How can a small helical protein grip a surface where hydrophobic side chains lie among charges and exposed backbone? Covering the former is favorable, but every polar group stripped of water needs a new partner. That was the problem a Streptomyces DsbA family protein posed for an 81-residue minibinder. All structures and changes in binding came from computation, not experiment.

The target: MSESTTPASPVVLEAWFDLQCPDCFKALDDVRALREKYGERVDVQLRHFPLAKHKHAYAAAQAAEEAFAQGRGWAYAEALLARTEELGERGEPVLLEVARELGLDAEEFDTALIDGRHLLTVDADEAEGKAVKVTGTPTYVIGGERLDGGQSQDGLRARIEEIADRLLAGA

The starting binder: RARRAALPPDSPEAHSEASYNKGRAKAALQLALQGEEVDLEEVRRALEEGREYFRGQGEDDYVRRADKALDRVEELLRELQ

A model of the two together, with the target as the first chain:
């Protein structure tokens, strides 16, 4: 092994979200709590799983990726999830409004939606989500365990914490 | 083998499928701009089909973005001739 001084990698918690999904908005309380509790020891990653029934979810996922490229990804995702009904009714103008409200580079944001620069990332996420049997949103994956947030939210954060604590202790 | 039944054009699923197909065409366009071999005629056809769908749905922003992508495809097709 050539890495005798490398620190342990963070525990990855994948949050498989659809950004037009109201249940993913409800899940943000857990995401914020987990990020606050673990800091850099747990890397909470947004993974895209846009559902076909949400007609603006593909565009929203691309928009969030541009917001991540500009350093405001979770702030963007949270702001957009607070407006899922409005996104469904008004579509792409909501994506740009949220970007402006967060002070993002709006011209670059609009260009990213034109040129499709993030869609391959969204497609790869969707394909991987299907391979690990994500069927709805929100779904969490941590330590190889898939946790379905679409049925019941009770006890879900506690279960995620149990797995995270176990993985961190074994590191 | 079996193809998906035609979706009602006003359904959110039809809109999502059109958005996905447009995105695939744009991704192929990006590969072509990087020098990869892609079927630019199929990219053009996919973008035109999506544009027509979005025009029928009143999605002016999606139409405008498809037009800009089509301009790039037409430039590339002319360069190959």
């Amino acid at each position: 092994m050539s890495e005798s001084t490398t620190p342990a990698s963070p525990v990855v918690l994948e949050a498989w979200f659809d950004l037009q999904c109201p249940d993913c908005f409800k899940a943000l309380d857990d995401v914020r709590a987990l990020r606050e509790k673990y800091g850099e020891r747990v890397d909470v990653q947004l993974r895209h799983f846009p559902l076909a029934k949400h007609k603006h979810a593909y565009a929203a996922a691309q928009a969030a990726e541009e917001a991540f490229a500009q350093g405001r990804g979770w702030a963007y995702a949270e702001a957009l999830l607070a407006r899922t009904e409005e996104l469904g009714e008004r579509g792409e103008p909501v994506l740009l409004e949220v970007a402006r409200e967060l002070g993002l580079d709006a011209e670059e944001f609009d260009t990213a939606l034109i040129d499709g620069r993030h869609l391959l990332t969204v497609d790869a996420d969707e394909a991987e989500g299907k391979a690990v049997k994500v069927t709805g949103t929100p779904t969490y994956v941590i330590g190889g365990e898939r946790l379905d947030g679409g049925q019941s939210q009770d006890g879900l954060r506690a279960r995620i914490e149990e797995i995270a604590d176990r993985l961190l202790a074994g590191a | 083998r079996a193809r998906r039944a035609a979706l009602p054009p006003d359904s959110p699923e039809a809109h999502s499928e059109a958005s996905y197909n447009k995105g695939r065409a744009k991704a192929a366009l990006q590969l072509a701009l990087q020098g990869e071999e892609v079927d630019l005629e199929e990219v053009r056809r996919a973008l035109e089909e999506g544009r027509e769908y979005f025009r029928g749905q009143g999605e002016d922003d999606y139409v405008r973005r498809a037009d800009k992508a089509l301009d790039r495809v037409e430039e590339l097709l002319r360069e190959l001739q």

## Mutant 1

Ser16Pro probably impaired binding, going by the prediction. In binder helix 2, Ser16 had hydrogen-bonded to the backbone of target Ala52 and rested against Tyr58. The mutant could not be placed reliably. Proline lacks the hydroxyl and strains helices, and either could explain the loss.

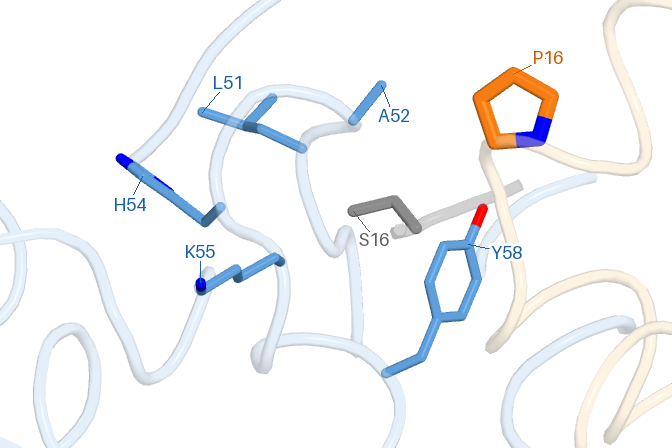
Ser16Pro overlaid on the earlier pose, with the old side chain gray, the new one orange, and target residues, including Ala52 and Tyr58, blue. In every panel, a dashed line is a polar contact in that particular model; the discussion ignores those that don't recur across predictions.

## Mutant 2

My guess from the modelling was that Arg24Val, Lys26Met, Ala27Gly and Glu59Met together weakened binding. Binder Lys26 had hydrogen-bonded to the backbone of target Leu113 and Ile114, which methionine's side chain cannot do, while binder Ala27 had touched target Leu120. No clear pose emerged, and no single edit could be blamed.

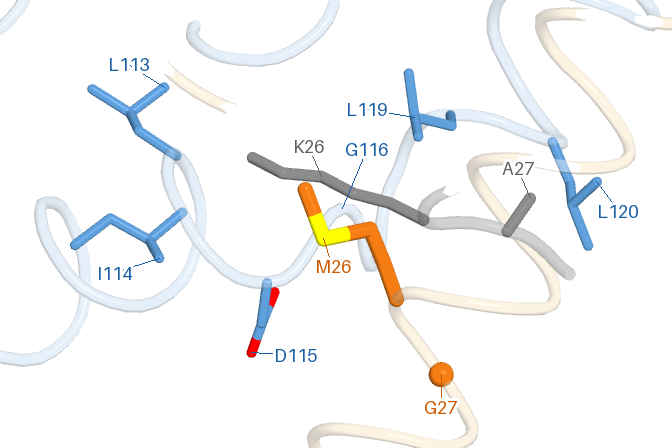
Lys26Met and Ala27Gly near target Leu113, Ile114 and Leu120.

## Mutant 3

For the Tyr62Lys and Arg65His mutant, predicted binding deteriorated. In binder helix 4, Tyr62 had hydrogen-bonded to target His56, and Arg65 had formed salt bridges with target Glu92 and Asp110. The new arrangement was uncertain, but a short, mostly neutral histidine would struggle to hold both acids.

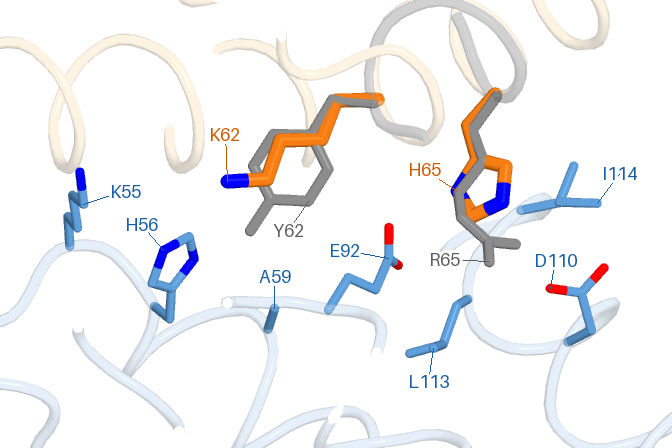
Tyr62Lys and Arg65His overlaid on the earlier pose, near target His56, Glu92 and Asp110.

## Mutant 4

Weaker binding was computed for His15Glu with Gln30Tyr. Binder His15 and Gln30 had hydrogen-bonded to the target backbone at Lys55 and Asp115, respectively. Losing those bonds may have mattered, though the mutant gave no dependable structure. The starting design remained the current lead.

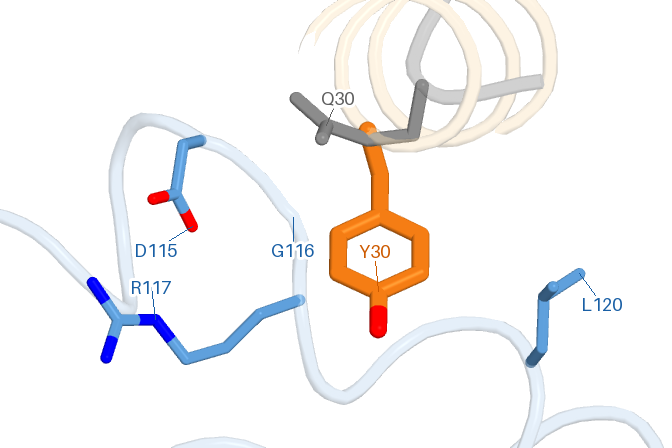
Gln30Tyr beside target Asp115, Gly116 and Arg117.

## Mutant 5

His15Phe seemed to help binding in the model. Phenylalanine gave up the backbone hydrogen bond but lay against both target Lys55 and His56, and binder Tyr62 also settled against His56. Nonpolar contact apparently suited this target loop better. This became the current lead.

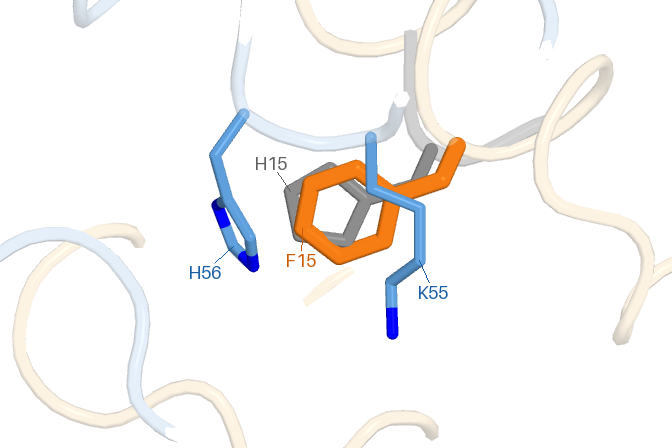
His15Phe beside target Lys55 and His56.

## Mutant 6

Our calculations indicated that Arg24His with Asp61Ser favored complex formation. Binder Asp61 had sat near target Glu92, and serine replaced that likely repulsion with a hydrogen bond. Binder His24 only grazed target Asp123, where arginine had lacked a steady partner. Both edits were kept, their separate contributions unknown.

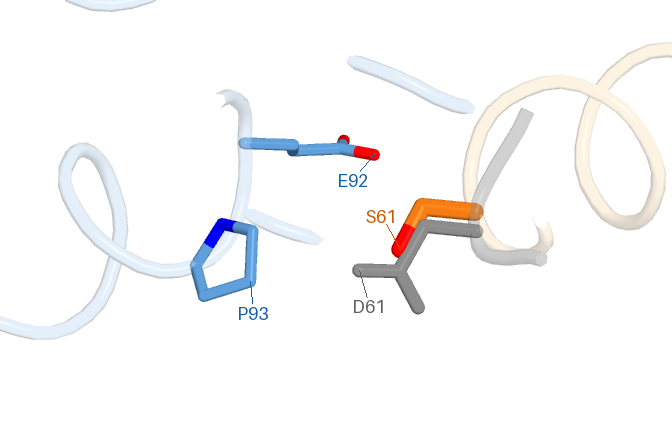
Asp61Ser beside target Glu92 and Pro93.

## Mutant 7

Glu13Asp with Phe15His probably impaired binding severely, by the prediction. Binder Glu13 had leaned on target Ala52 and Lys53, and Phe15 on target Lys55 and His56. No reliable pose remained. Shortening one side chain and reverting the other plausibly loosened the hold on this loop.

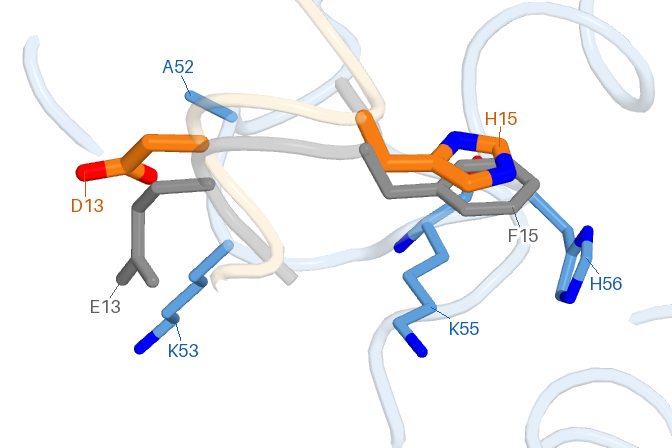
Glu13Asp and Phe15His near target Ala52, Lys53, Lys55 and His56.

## Mutant 8

My reading of the model was that Phe15His, Gly23Trp, Gln30Val and Glu59Thr greatly weakened binding. The binder lost its phenyl ring and the glutamine that had bonded to target Asp115. Tryptophan may also have crowded target Tyr58 and Leu119, which glycine had merely brushed, but without a trustworthy structure that stayed conjecture.

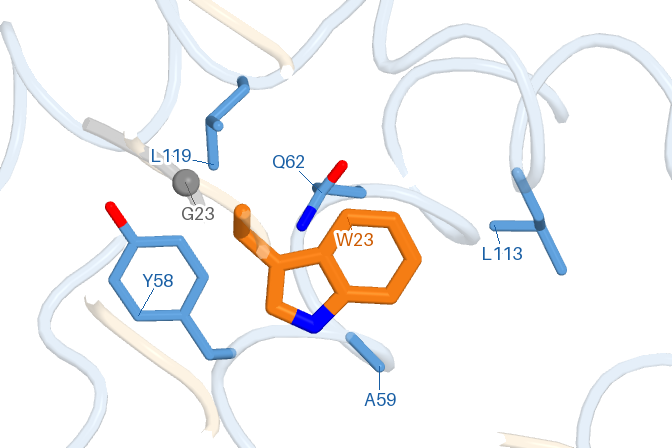
Gly23Trp among target Tyr58, Gln62 and Leu119.

## Mutant 9

For the Arg4Leu and Leu76Ala mutant, predicted binding deteriorated sharply. Neither binder residue, in helices 1 and 4 respectively, had steadily touched the target, and the mutant found no convincing placement. The contacts did not explain this result.

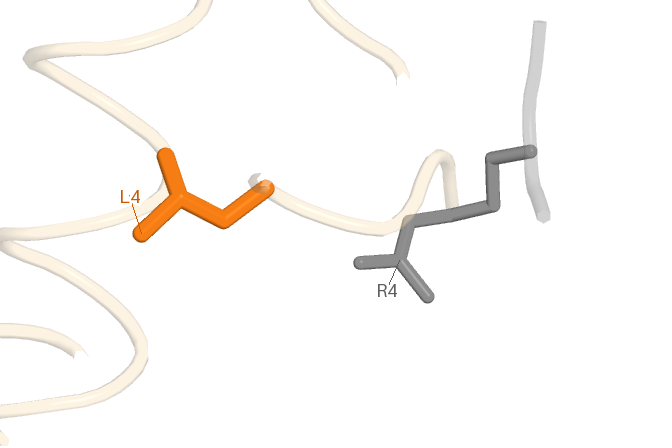
Arg4Leu overlaid on the earlier pose, with no target residue close enough to draw.

## Mutant 10

Much tighter binding was computed for Gly23Thr, Lys26Gly, Ala27Tyr and Glu36Ala.

Along binder helix 2, Thr23 now met target Tyr58, Tyr27 spread over target Gly116, Leu119 and Leu120, and His24 reached target Leu119. Binder Ala36 made no lasting contact. Covering this hydrophobic patch, which glycine and alanine had scarcely reached, presumably outweighed the hydrogen bonds lost from binder Lys26, Gln30 and Tyr62. All four edits entered the current lead.

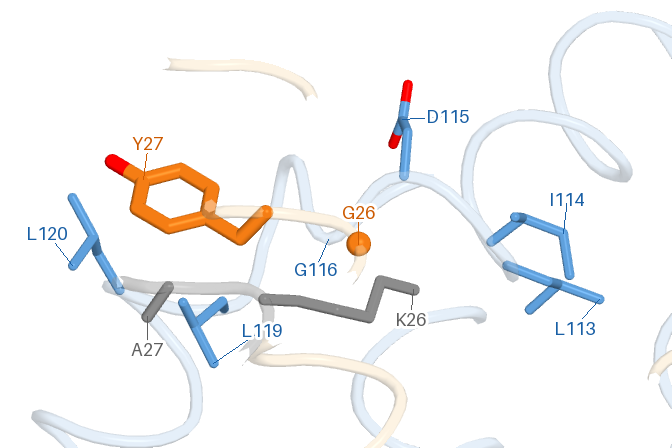
Lys26Gly and Ala27Tyr near target Ile114, Gly116, Leu119 and Leu120.

## Mutant 11

Phe15Ala, Tyr20Leu, Tyr27Leu and Arg65His seemed to hurt modelled binding badly. The binder's three rings had covered the target's Lys55 loop, Tyr58 and leucine pair, and its arginine had paired with target Glu92 and Asp110. Smaller replacements likely undermined several anchors at once, and no definite pose survived.

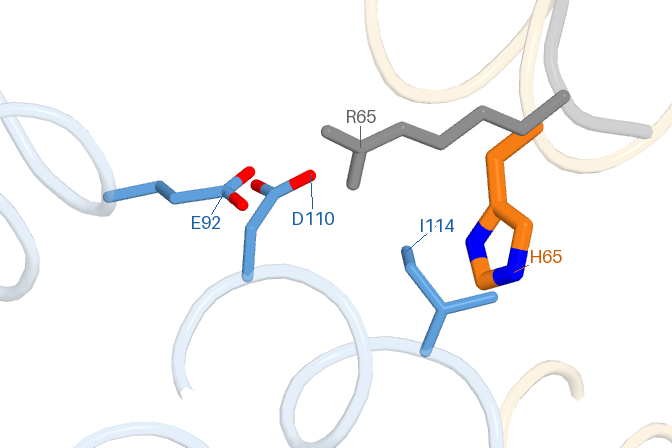
Arg65His overlaid on the earlier pose, near target Glu92, Asp110 and Ile114.

## Mutant 12

Our calculations indicated that Pro12Asn with Glu13Arg strongly disfavored complex formation. Yet both positions kept their target neighbors, and binder Asn12 added a hydrogen bond to the backbone of target Lys53, so the contacts offered no explanation. Perhaps proline had steadied helix 2, or arginine was unwelcome near the target's lysines.

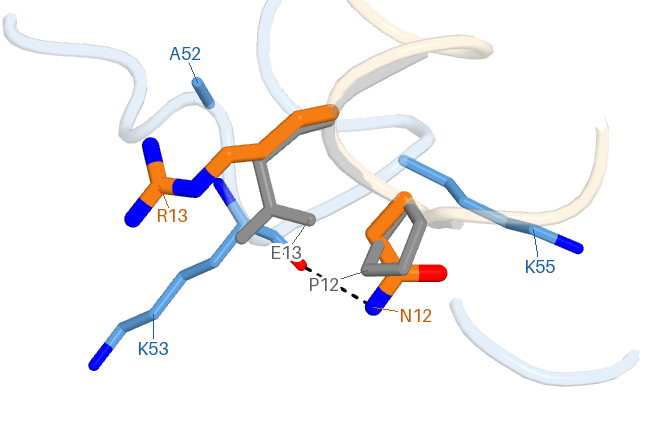
Pro12Asn and Glu13Arg beside target Ala52, Lys53 and Lys55.

## Mutant 13

Phe15His, Ser16Ala, Thr23Gly and Tyr27Ala probably impaired binding greatly, according to the calculation. These edits reversed three earlier substitutions and removed the binder hydroxyl that had bonded to the backbone of target Ala52 and His54. The complex was poorly defined, plausibly because helix 2 had too little left to grip with.

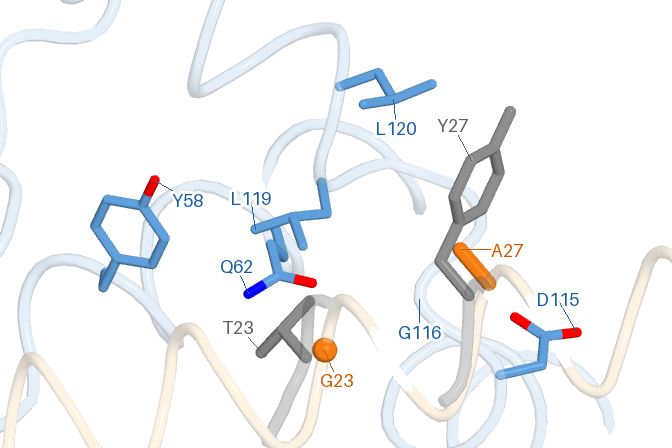
Thr23Gly and Tyr27Ala near target Tyr58, Leu119 and Leu120.

## Mutant 14

My guess from the prediction was that Phe15Val with Tyr27Val weakened binding drastically. The binder's rings had reached target Lys55 and His56 at one end and Leu119 and Leu120 at the other. No credible pose resulted. Valine is hydrophobic but short and less comfortable in helices, suggesting that greasiness alone was insufficient.

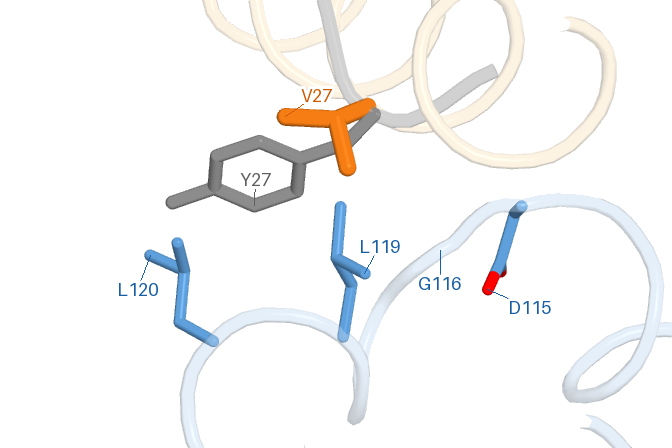
Tyr27Val beside target Gly116, Leu119 and Leu120.

## Mutant 15

For the Lys22Ala and Ala69Arg mutant, predicted binding improved. Binder position 22 had no steady contact before or after. Arg69, unlike alanine, reached from helix 4 to hydrogen-bond with the backbone of target Leu113 and Ile114, much as binder Lys26 once had. Backbone carbonyls at a helix end generally welcome such a positive donor. Binder Glu59 also gained a salt bridge to target Lys55, and binder Tyr62 regained target His56. Both edits joined the current lead.

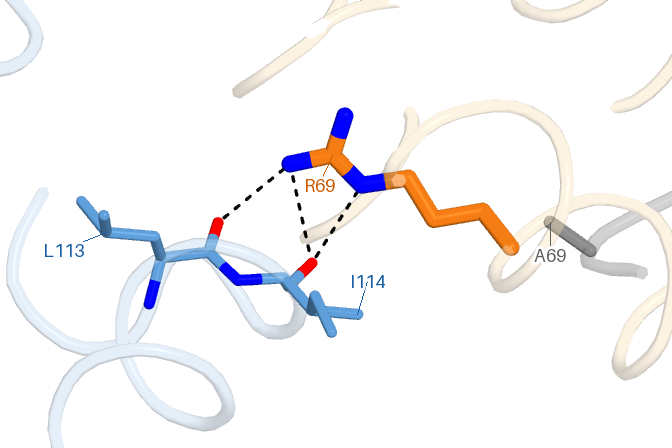
Ala69Arg beside target Leu113 and Ile114.

## Mutant 16

Leu76Ala seemed not to matter for modelled binding, and was not kept. Neither side chain engaged the target. This cast suspicion on Arg4Leu, or the combination, in mutant 9, although the current lead had changed since then.

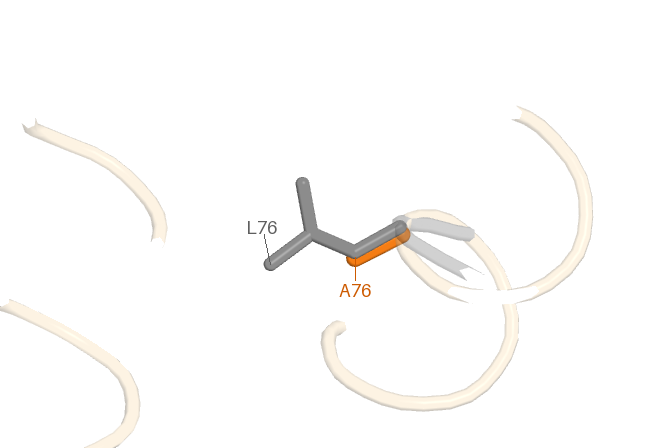
Leu76Ala, with no target residue close enough to draw.

## Mutant 17

Our calculations indicated that Arg3Ala with Ala6Asp was roughly neutral toward complex formation. Both positions lay in binder helix 1, without steady target contacts before or after, and the current lead stood.

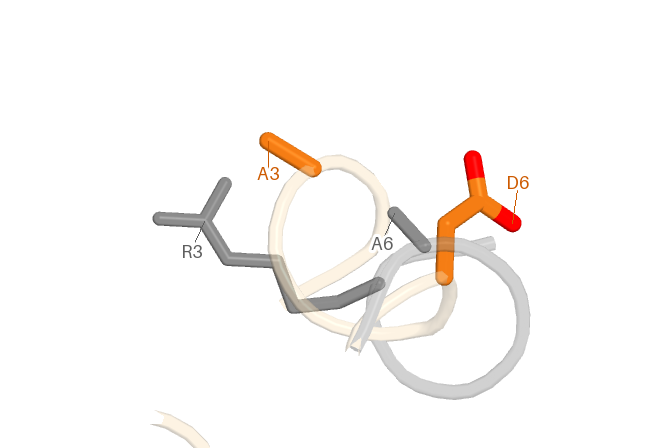
Arg3Ala and Ala6Asp, with no target residue near enough to show.

## What the target wanted

The best design was mutant 15, predicted to bind far better than the start. It carried His15Phe, Lys22Ala, Gly23Thr, Arg24His, Lys26Gly, Ala27Tyr, Glu36Ala, Asp61Ser and Ala69Arg.

Its sequence: RARRAALPPDSPEAFSEASYNATHAGYALQLALQGAEVDLEEVRRALEEGREYFRGQGEDSYVRRADKRLDRVEELLRELQ

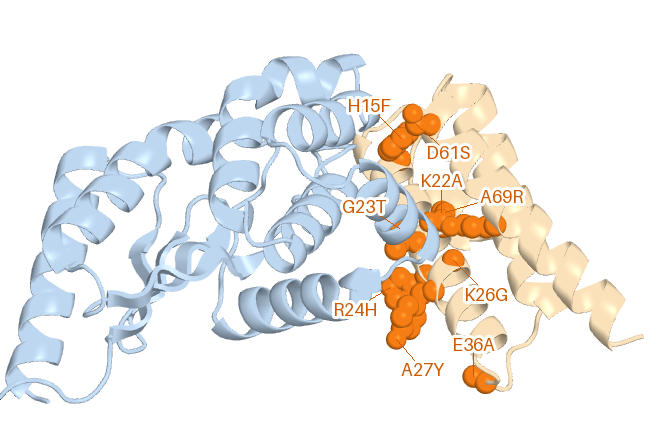
The final complex, with the target pale blue, the binder pale orange, and side chains differing from the start as orange spheres.

On binder helix 2, the predictions favored phenylalanine at 15 against target Lys55 and His56, serine at 16 for the backbone of target Ala52, and Tyr20, Thr23 and Tyr27 across the target's Tyr58, Leu119 and Leu120. On helix 4, they favored a small neutral donor at 61 near target Glu92, tyrosine at 62 for target His56, arginine at 65 for the target's acids, and arginine at 69 for the backbone of target Leu113 and Ile114. Most of these preferences were inferred from grouped edits, and among the gains only His15Phe was isolated.

The predictions disfavored proline at 16 and combinations that shrank the aromatic anchors, put tryptophan at 23, or replaced binder Arg65 or the Pro12 and Glu13 pair. Overall, they favored rings over the target's nonpolar surfaces, flanked by donors for its acids and exposed backbone.